Engineer: The target is gliding motility lipoprotein GldH, from a Bacteroidales bacterium.

Target sequence: MFLKNHKWFFAVLASLLFLHTGCSAPSSAQRELVVPAVWEKGHKLTLQLSLPQLNTRYCVFLDLRVSKEYPYDYLSVVLTYAPEALSSARGQPSTDTLWLPLLPQQALRSGQFLDYRLPVNTDGIWASDSVFYWQMEHNMPQASLRGLLKAGILMKMQENGEK

Starting minibinder: DDEEGRRDDEEFRELRRQLQQLYRKLKSAGDKNSRRLRSVEAVLESLKEAASDPDSQEIRRSAIKAARQWLRFFEAQ

Here is the predicted structure of the unmutated complex.
């Protein structure tokens, strides 16, 4: 069943690139978690990412695994994020409300599920701290949301972020 | 802030009319649009919630932006 899973193959390739590029630094950080089967409004999912480099800009992607029974063509979420230093010091975290289309052409089928990698910040986030905290809550009008299986954040260095 | 608020209110009402019209069209089209119909219904509910919150112009502005993005996405199909 998993012999031809290209998503796992790409994940393995990313890992091998880190192993094979002893002269190259890692360029991304990723975390994901299992979404509760019933995701209640107001329930915050929390993720911590350790960034590989400072003083550079990271593009942000939302990774989702969605059941085929998910009833909508979109997902609305509220993302709150801050570097670790700001979360323990005076300062305000950043909050974005997103409306993410879930088009079939944007997803890769992995058998039973639809997997998405959605750009959520095209300008990028300047990283002045090596650890970022992310919180996510759904912003659908329903109190209970079903059909999301996994959710995660990928922070990837902009290709020219050191310029 | 008064000029920006007035512009947002006008855009808000226009978007609600467009989405209500779309909802009626999709509902009359029957079951073949049921996922899309549920999505338009959810977007309209979000706009209704934003309209009933008098203290939250940021929520209203965010809802306008999101609904416009969703409408463009729907029209591109």
């Amino acid at each position: 069943m998993f012999l031809k899973n290209h998503k796992w193959f790409f994940a393995v390739l990313a890992s091998l690139l880190f192993l094979h590029t002893g002269c190259s630094a890692p360029s991304s950080a990723q975390r994901e978690l299992v979404v509760p089967a019933v995701w209640e409004k107001g329930h915050k999912l929390t993720l911590q990412l350790s960034l590989p480099q400072l003083n550079t800009r990271y593009c942000v992607f939302l990774d989702l695994r969605v059941s085929k029974e998910y009833p909508y063509d979109y997902l609305s979420v509220v993302l709150t994020y801050a570097p670790e230093a700001l979360s323990s010091a005076r300062g305000q975290p950043s909050t974005d409300t997103l409306w993410l289309p879930l088009l079939p052409q944007q997803a890769l089928r992995s058998g039973q599920f639809l997997d998405y990698r959605l750009p959520v910040n095209t300008d990028g986030i300047w990283a002045s701290d090596s650890v970022f905290y992310w919180q996510m809550e759904h912003n659908m009008p329903q109190a209970s949301l079903r059909g999301l299986l996994k959710a995660g954040i990928l922070m990837k260095m902009q290709e020219n972020g050191e310029k | 802030d008064d000029e920006e608020g007035r512009r947002d209110d006008e855009e808000f009402r226009e978007l609600r009319r467009q989405l209500q019209q779309l909802y009626r069209k999709l509902k009359s089209a029957g079951d073949k649009n049921s996922r899309r119909l549920r999505s338009v219904e959810a977007v309209l509910e979000s706009l209704k919630e934003a309209a009933s919150d008098p203290d939250s112009q940021e929520i209203r502005r965010s809802a306008i932006k999101a609904a416009r993005q969703w409408l463009r996405f729907f029209e591109a199909q």

Analyst: Every structure and outcome here comes from computational prediction, and none of it has been measured.

Engineer: The first trial is R36Y. The binder's Arg36, on helix 2, only grazes the target's Asp73. What does tyrosine do there?

Analyst: It is predicted to be very harmful. The variant has no reliable placement on the target. So light a contact hardly explains that, though a positive charge near the acidic Asp73 may matter more than it appears to.

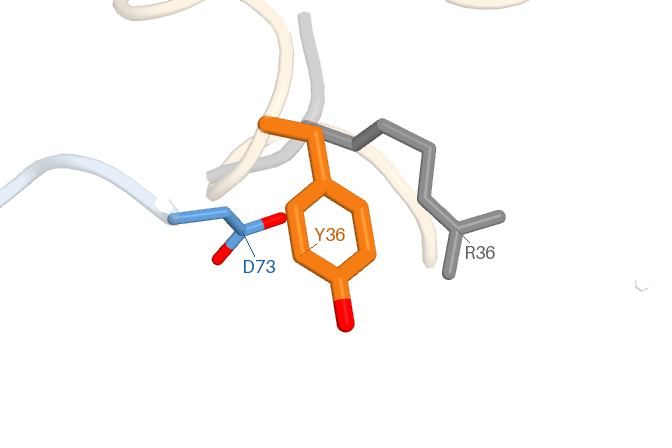
R36Y beside the target's Asp73, overlaid on the earlier pose, with the old side chain gray, the new one orange and the target blue. Dashes in these pictures mark polar contacts in a single prediction; the discussion ignores those that don't recur across predictions.

Engineer: What about R38L? The binder's Arg38 lies against the target's Pro71 and Tyr72 and hydrogen bonds to the Pro71 backbone.

Analyst: This variant is predicted to bind worse, and its position on the target becomes uncertain. Leucine is hydrophobic enough to suit those rings, but it is shorter and its side chain cannot donate a hydrogen bond, which probably costs it the hold on that loop.

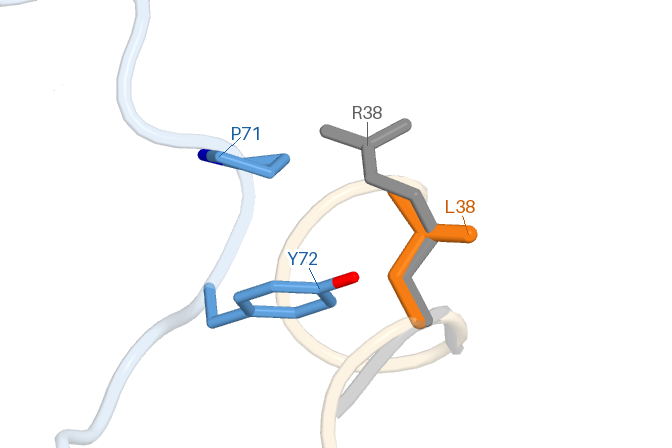
R38L with the target's Pro71 and Tyr72.

Engineer: Suppose both arginines change, with R36G and R38W. That involves the light touch on the target's Asp73 and the contacts with Pro71 and Tyr72.

Analyst: The pair is predicted to be strongly harmful, with no dependable pose. Glycine may loosen the helix, and tryptophan may be too rigid to follow arginine's path to the backbone. Their shares cannot be separated.

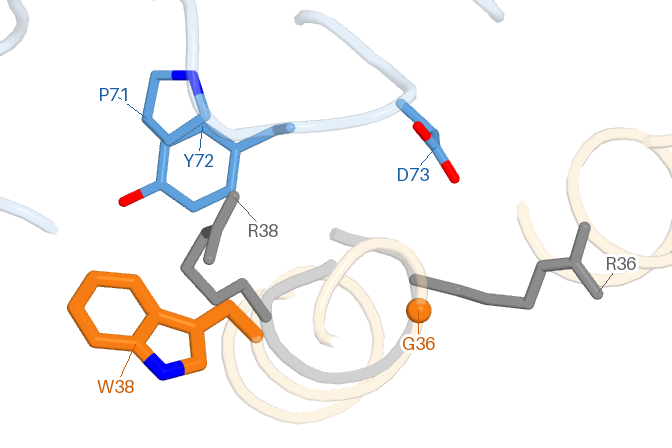
R36G and R38W overlaid on the earlier pose, near the target's Pro71, Tyr72 and Asp73.

Engineer: Next are S39A and F73A. The binder's Ser39 hydrogen bonds to the backbone of the target's Asp73 and touches Tyr74. Its Phe73, on helix 3, rests on the target's Pro101 and Leu103.

Analyst: Predicted binding is much worse, and no clear arrangement emerges. The alanines remove a hydroxyl from one helix and a broad hydrophobic surface from the other. Either loss could be responsible.

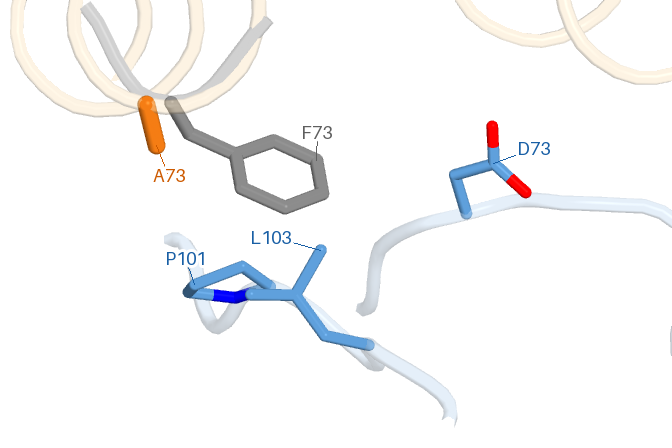
F73A overlaid on the earlier pose, with the target's Asp73, Pro101 and Leu103.

Engineer: The binder's Glu49 forms a salt bridge with the target's Lys41. How does E49F fare?

Analyst: It is predicted to be harmful. The binder's placement is no longer trustworthy, so I can name no new contacts. A bulky ring with no hydrogen-bonding group is plausibly a poor match for this polar spot.

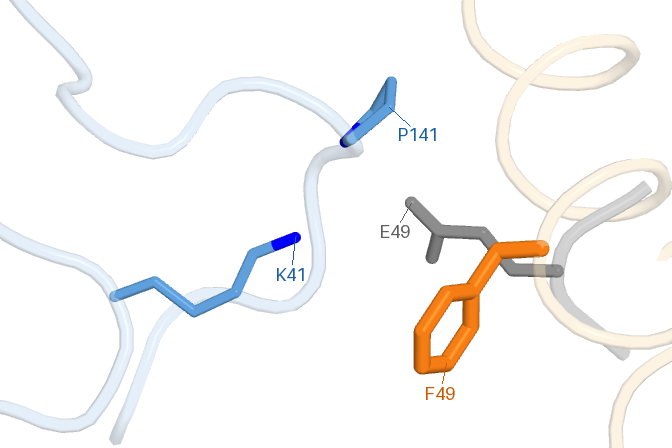
E49F near the target's Lys41 and Pro141.

Engineer: And A66G? The binder's Ala66, on helix 3, sits against the target's Trp99.

Analyst: That design is predicted to bind far better, and it becomes the baseline. Gly66 only brushes Trp99. Glycine usually destabilizes a helix, but losing the methyl group may give the large indole ring room and let helix 3 settle more favorably. In this model the binder's Gln69 hydrogen bonds to the Trp99 backbone, and its Trp70 to the target's Asp73.

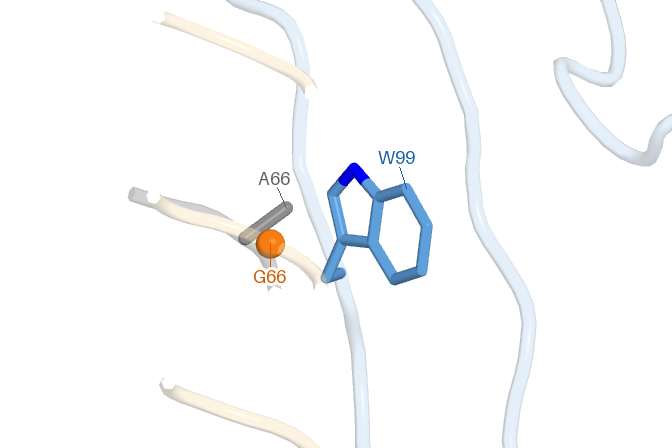
A66G beside the target's Trp99.

Engineer: With Gly66 in place, consider S39T and A63V. The binder's Ser39 now hydrogen bonds to both the backbone and side chain of the target's Asp73 and touches Tyr74, while its Ala63 skims Trp99.

Analyst: Together they are predicted to be harmful. Thr39 keeps the backbone bond and presses against Asp73 and Tyr74, but loses the bond to the carboxylate. Val63 still only skims Trp99. Elsewhere, the binder's Arg35 gains a bond to the target's Tyr72 backbone, and its Glu49 leaves Pro141. Threonine's extra methyl may misalign the hydroxyl, although valine could contribute too.

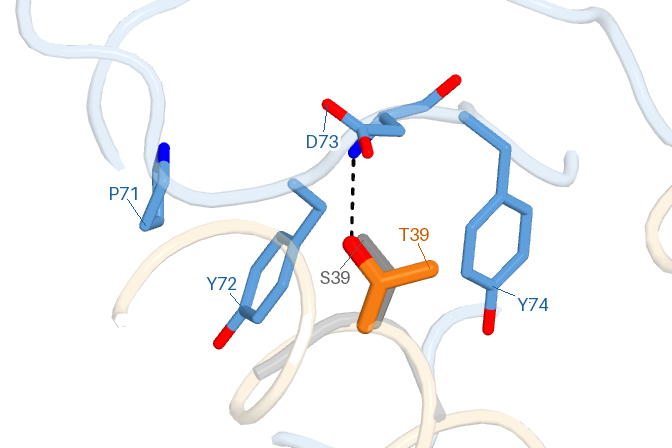
S39T with the target's Pro71, Tyr72, Asp73 and Tyr74.

Engineer: What happens with R35H and Q69E? The binder's Arg35 bonds to the backbones of the target's Lys68 and Tyr70 and lies along Pro71, Tyr72 and Asp73. Its Gln69 bonds to the Trp99 backbone.

Analyst: The combination is predicted to bind much worse than the baseline. His35 retains Tyr70, Pro71 and Tyr72 but loses Lys68 and Asp73, and Glu69 makes no lasting contact. Histidine has less reach, and glutamate lacks glutamine's amide donor, so both are plausible causes.

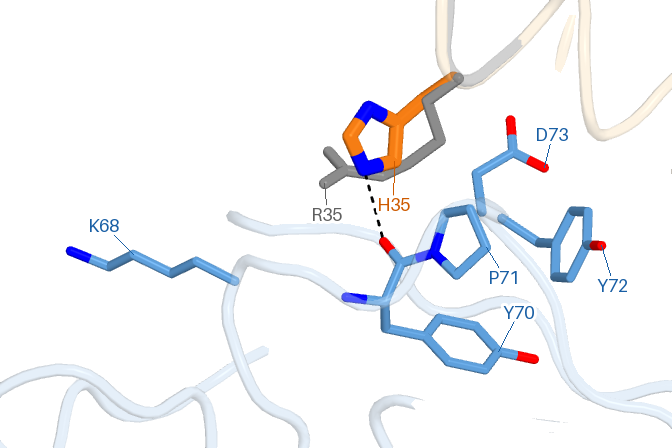
R35H beside the target's Lys68 and its loop from Tyr70 to Asp73.

Engineer: Now take R38F with W70D. The binder's Arg38 holds the target's Pro71 and Tyr72, and its Trp70 covers Asp73 and Tyr74 while hydrogen bonding to Asp73.

Analyst: These are predicted to be severely harmful. The binder shifts, and neither new residue stays in contact. Its Ala42 and Val43 come off the target's Tyr74, and Val43 also leaves Trp99. Aspartate puts a negative charge near Asp73 in place of a large ring, while phenylalanine cannot make arginine's backbone bond. Both may drive the move.

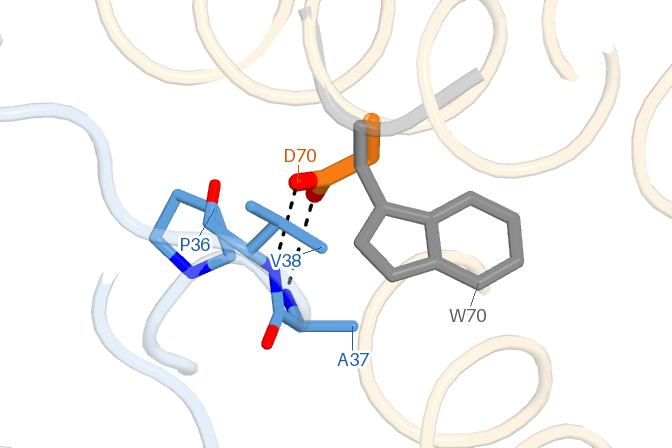
W70D, with the old binder laid onto the new pose, near the target's Pro36, Ala37 and Val38.

Engineer: How about G66A with W70F? The binder's Gly66 is in faint contact with the target's Trp99, and its Trp70 engages Asp73 and Tyr74.

Analyst: The prediction is for worse binding. Ala66 meets Trp99 again, and Phe70 lies on Tyr74 and Trp99 without the Asp73 bond. The binder's Gln69 and Phe73 gain contact with Trp99 as its Val43 and Ser46 lose it. The returning methyl is a reasonable suspect, given the earlier A66G result, but phenylalanine's own effect is unknown.

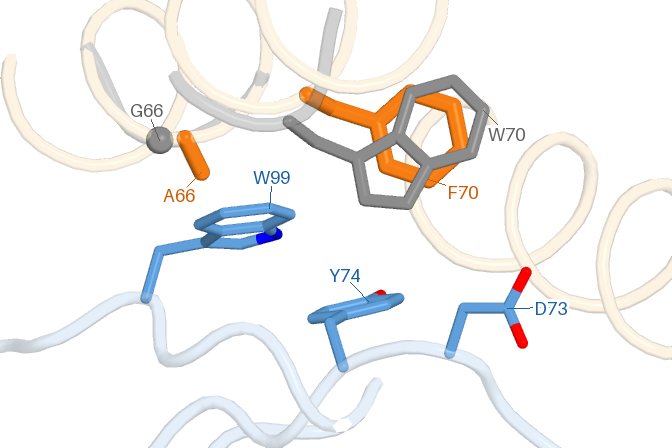
G66A and W70F with the target's Asp73, Tyr74 and Trp99.

Engineer: The binder's Ser46 rests against the target's Trp99. What does S46N give?

Analyst: It is predicted to be very harmful. Yet Asn46 hydrogen bonds to the target's Tyr74 and the Asn139 backbone and touches Trp99 and Pro141, and the binder's Ala67 also reaches Trp99. The contacts do not explain the result. Perhaps burying a larger polar group among these rings costs more than the new bonds repay.

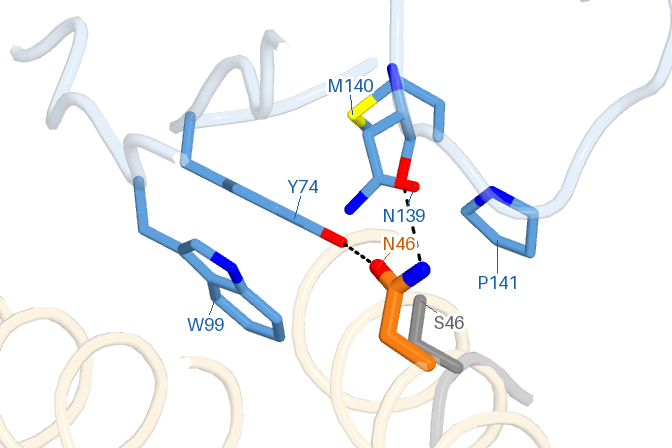
S46N among the target's Tyr74, Trp99, Asn139, Met140 and Pro141.

Engineer: Then there are A42H and V43M. The binder's Ala42 nestles among the target's Tyr72, Tyr74 and Pro141, and its Val43 touches Tyr74 and Trp99.

Analyst: This design is predicted to bind far worse. Both residues keep their partners, and His42 adds a hydrogen bond to the target's Gln142. The binder's Ser39, Leu47 and Ser62 pick up packing against Asp73, Trp99 and Thr97, respectively, but its Glu49 loses Pro141 and its Trp70 loses Tyr74. The added bulk may force a less comfortable fit.

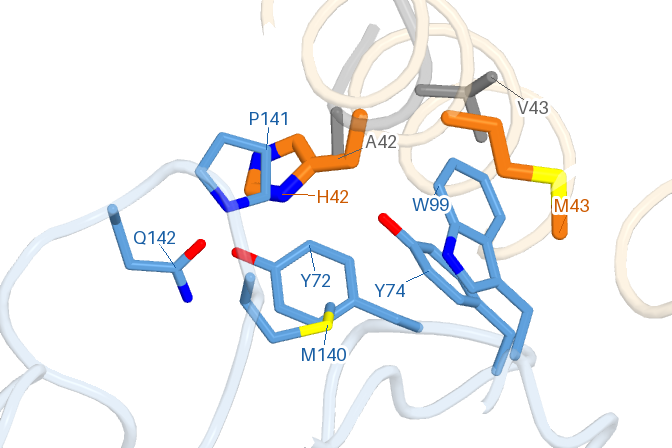
A42H and V43M with the target's Tyr72, Tyr74, Trp99, Pro141 and Gln142.

Engineer: What of R35K and E49Q? The binder's Arg35 bonds to the target's Lys68 and Tyr70 backbones and lines Pro71 through Asp73. Its Glu49 pairs with Lys41 and touches Pro141.

Analyst: They are predicted to be helpful, and both enter the baseline. Lys35 keeps the Tyr70 bond and the packing on Pro71 and Tyr72. Gln49 gives up the salt bridge but hydrogen bonds to the Pro141 backbone while still resting on that residue. The binder's Gln77 also reaches the target's Leu103. An amide can donate to a backbone carbonyl, which may outweigh an exposed ion pair, but neither substitution appears alone, so the credit is unresolved.

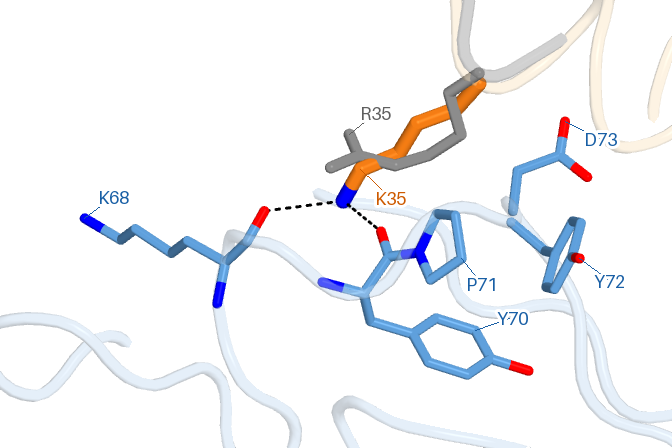
R35K with the target's Lys68, Tyr70, Pro71, Tyr72 and Asp73.

Engineer: And V43M by itself? In this baseline the binder's Val43 touches just the target's Tyr74.

Analyst: Alone, it is predicted to be harmful. Met43 extends to Trp99 as well as Tyr74, but the binder's Trp70 loses its bond and packing with the target's Asp73. The longer side chain may crowd its neighbor on helix 3. This suggests methionine also contributed when paired with His42.

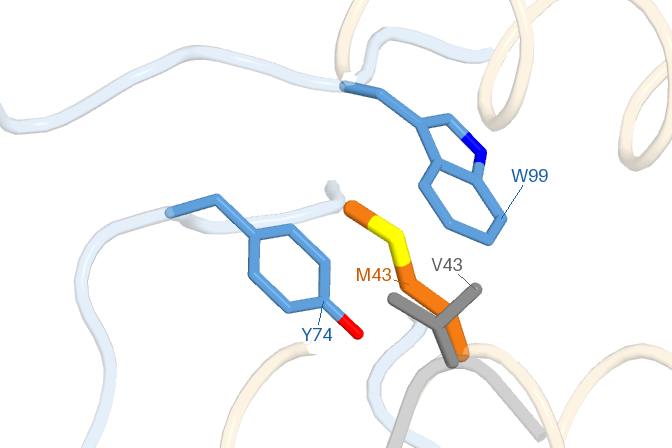
V43M beside the target's Tyr74 and Trp99.

Engineer: Another trial combines S39V and F73A. The binder's Ser39 bonds to the target's Asp73 and touches Tyr74, and its Phe73 sits on Pro101.

Analyst: The variant is predicted to bind much worse, and no convincing pose remains. Valine has no hydroxyl to offer Asp73, and alanine probably falls short of Pro101. This echoes S39A with F73A, and again the two losses cannot be told apart.

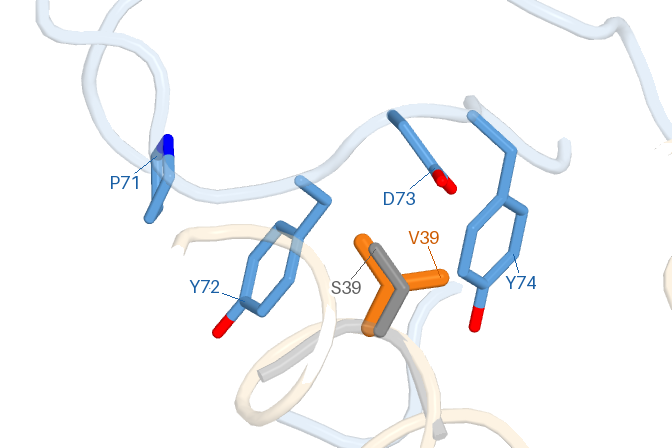
S39V overlaid on the earlier pose, with the target's Pro71, Tyr72, Asp73 and Tyr74.

Engineer: Where do S62N and W70M lead? The binder's Ser62 grazes the target's Thr97 and Trp99, and its Trp70 bonds to Asp73 and covers Asp73 and Tyr74.

Analyst: Better binding is predicted, so both join the baseline. Asn62 touches the same residues just as lightly. Met70 gives up Asp73 and lies against Tyr74 and Trp99, while the binder's Gln77 leaves Leu103. Flexible, hydrophobic methionine may mold itself to the two rings. Still, Phe70 had the same partners in a design that fared worse, and Asn62 could share the credit.

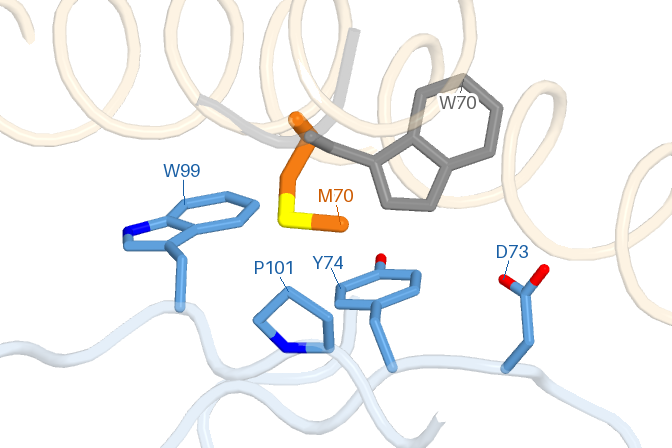
W70M with the target's Asp73, Tyr74, Trp99 and Pro101.

Engineer: What about E4L and A76D? Neither the binder's Glu4, on helix 1, nor its Ala76, on helix 3, has a persistent contact with the target.

Analyst: They are predicted to be harmless but bring no clear gain, so the baseline stands. Leu4 and Asp76 also stay clear of the target, which probably explains why so little changes.

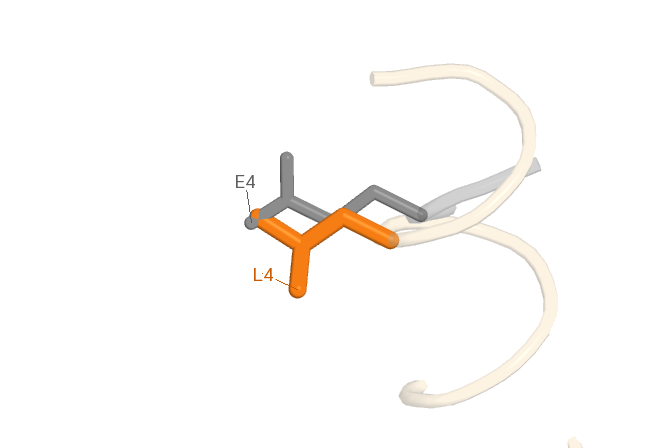
E4L, with no target residue close enough to be drawn.

Engineer: Which design comes out best overall?

Analyst: The one carrying R35K, E49Q, S62N, A66G and W70M. It is predicted to bind far better than the starting design, with a confidently modelled interface.

Its sequence is: DDEEGRRDDEEFRELRRQLQQLYRKLKSAGDKNSKRLRSVEAVLESLKQAASDPDSQEIRRNAIKGARQMLRFFEAQ

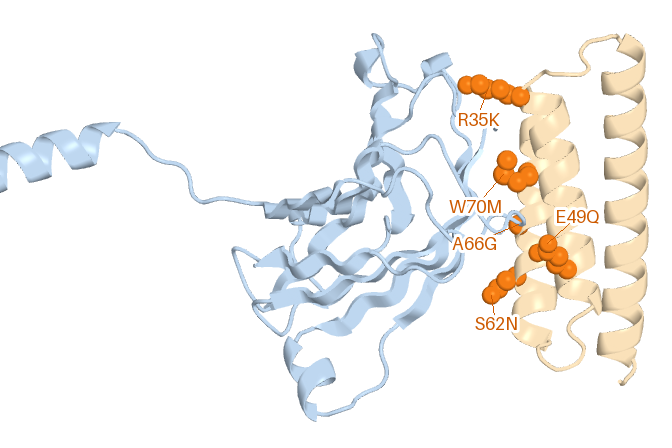
The final complex, with the target pale blue, the binder pale orange and the side chains that differ from the start as orange spheres.

Engineer: So what does this target want from a binder?

Analyst: Along the target's Lys68 to Asp73 stretch, the predictions favor long, positive side chains on helix 2. The binder's Lys35 and Arg38 bond to the backbone and lie on Pro71 and Tyr72, while its Arg36 forms a salt bridge with Asp73 in the final model. Serine at binder position 39 offers Asp73 a compact hydroxyl, and glutamine at 49 suits the Pro141 backbone.

Around the target's Tyr74, Trp99 and Pro141, they favor small residues: the binder's Ala42, Val43, Ser46 and especially Gly66. The rest of helix 3 supplies flexible, hydrophobic Met70 against Tyr74 and Trp99, an amide at 69 for the Trp99 backbone, and Phe73 on Pro101, though the evidence for those comes from paired substitutions.

The predictions argue against replacing the arginines at binder positions 36 and 38, putting a nonpolar ring at 49, or enlarging 43 and 46, even when that adds contacts. More tentatively, they disfavor acids at 69 and 70, bulk at 42, and stripping the hydroxyl from 39 together with the ring from 73.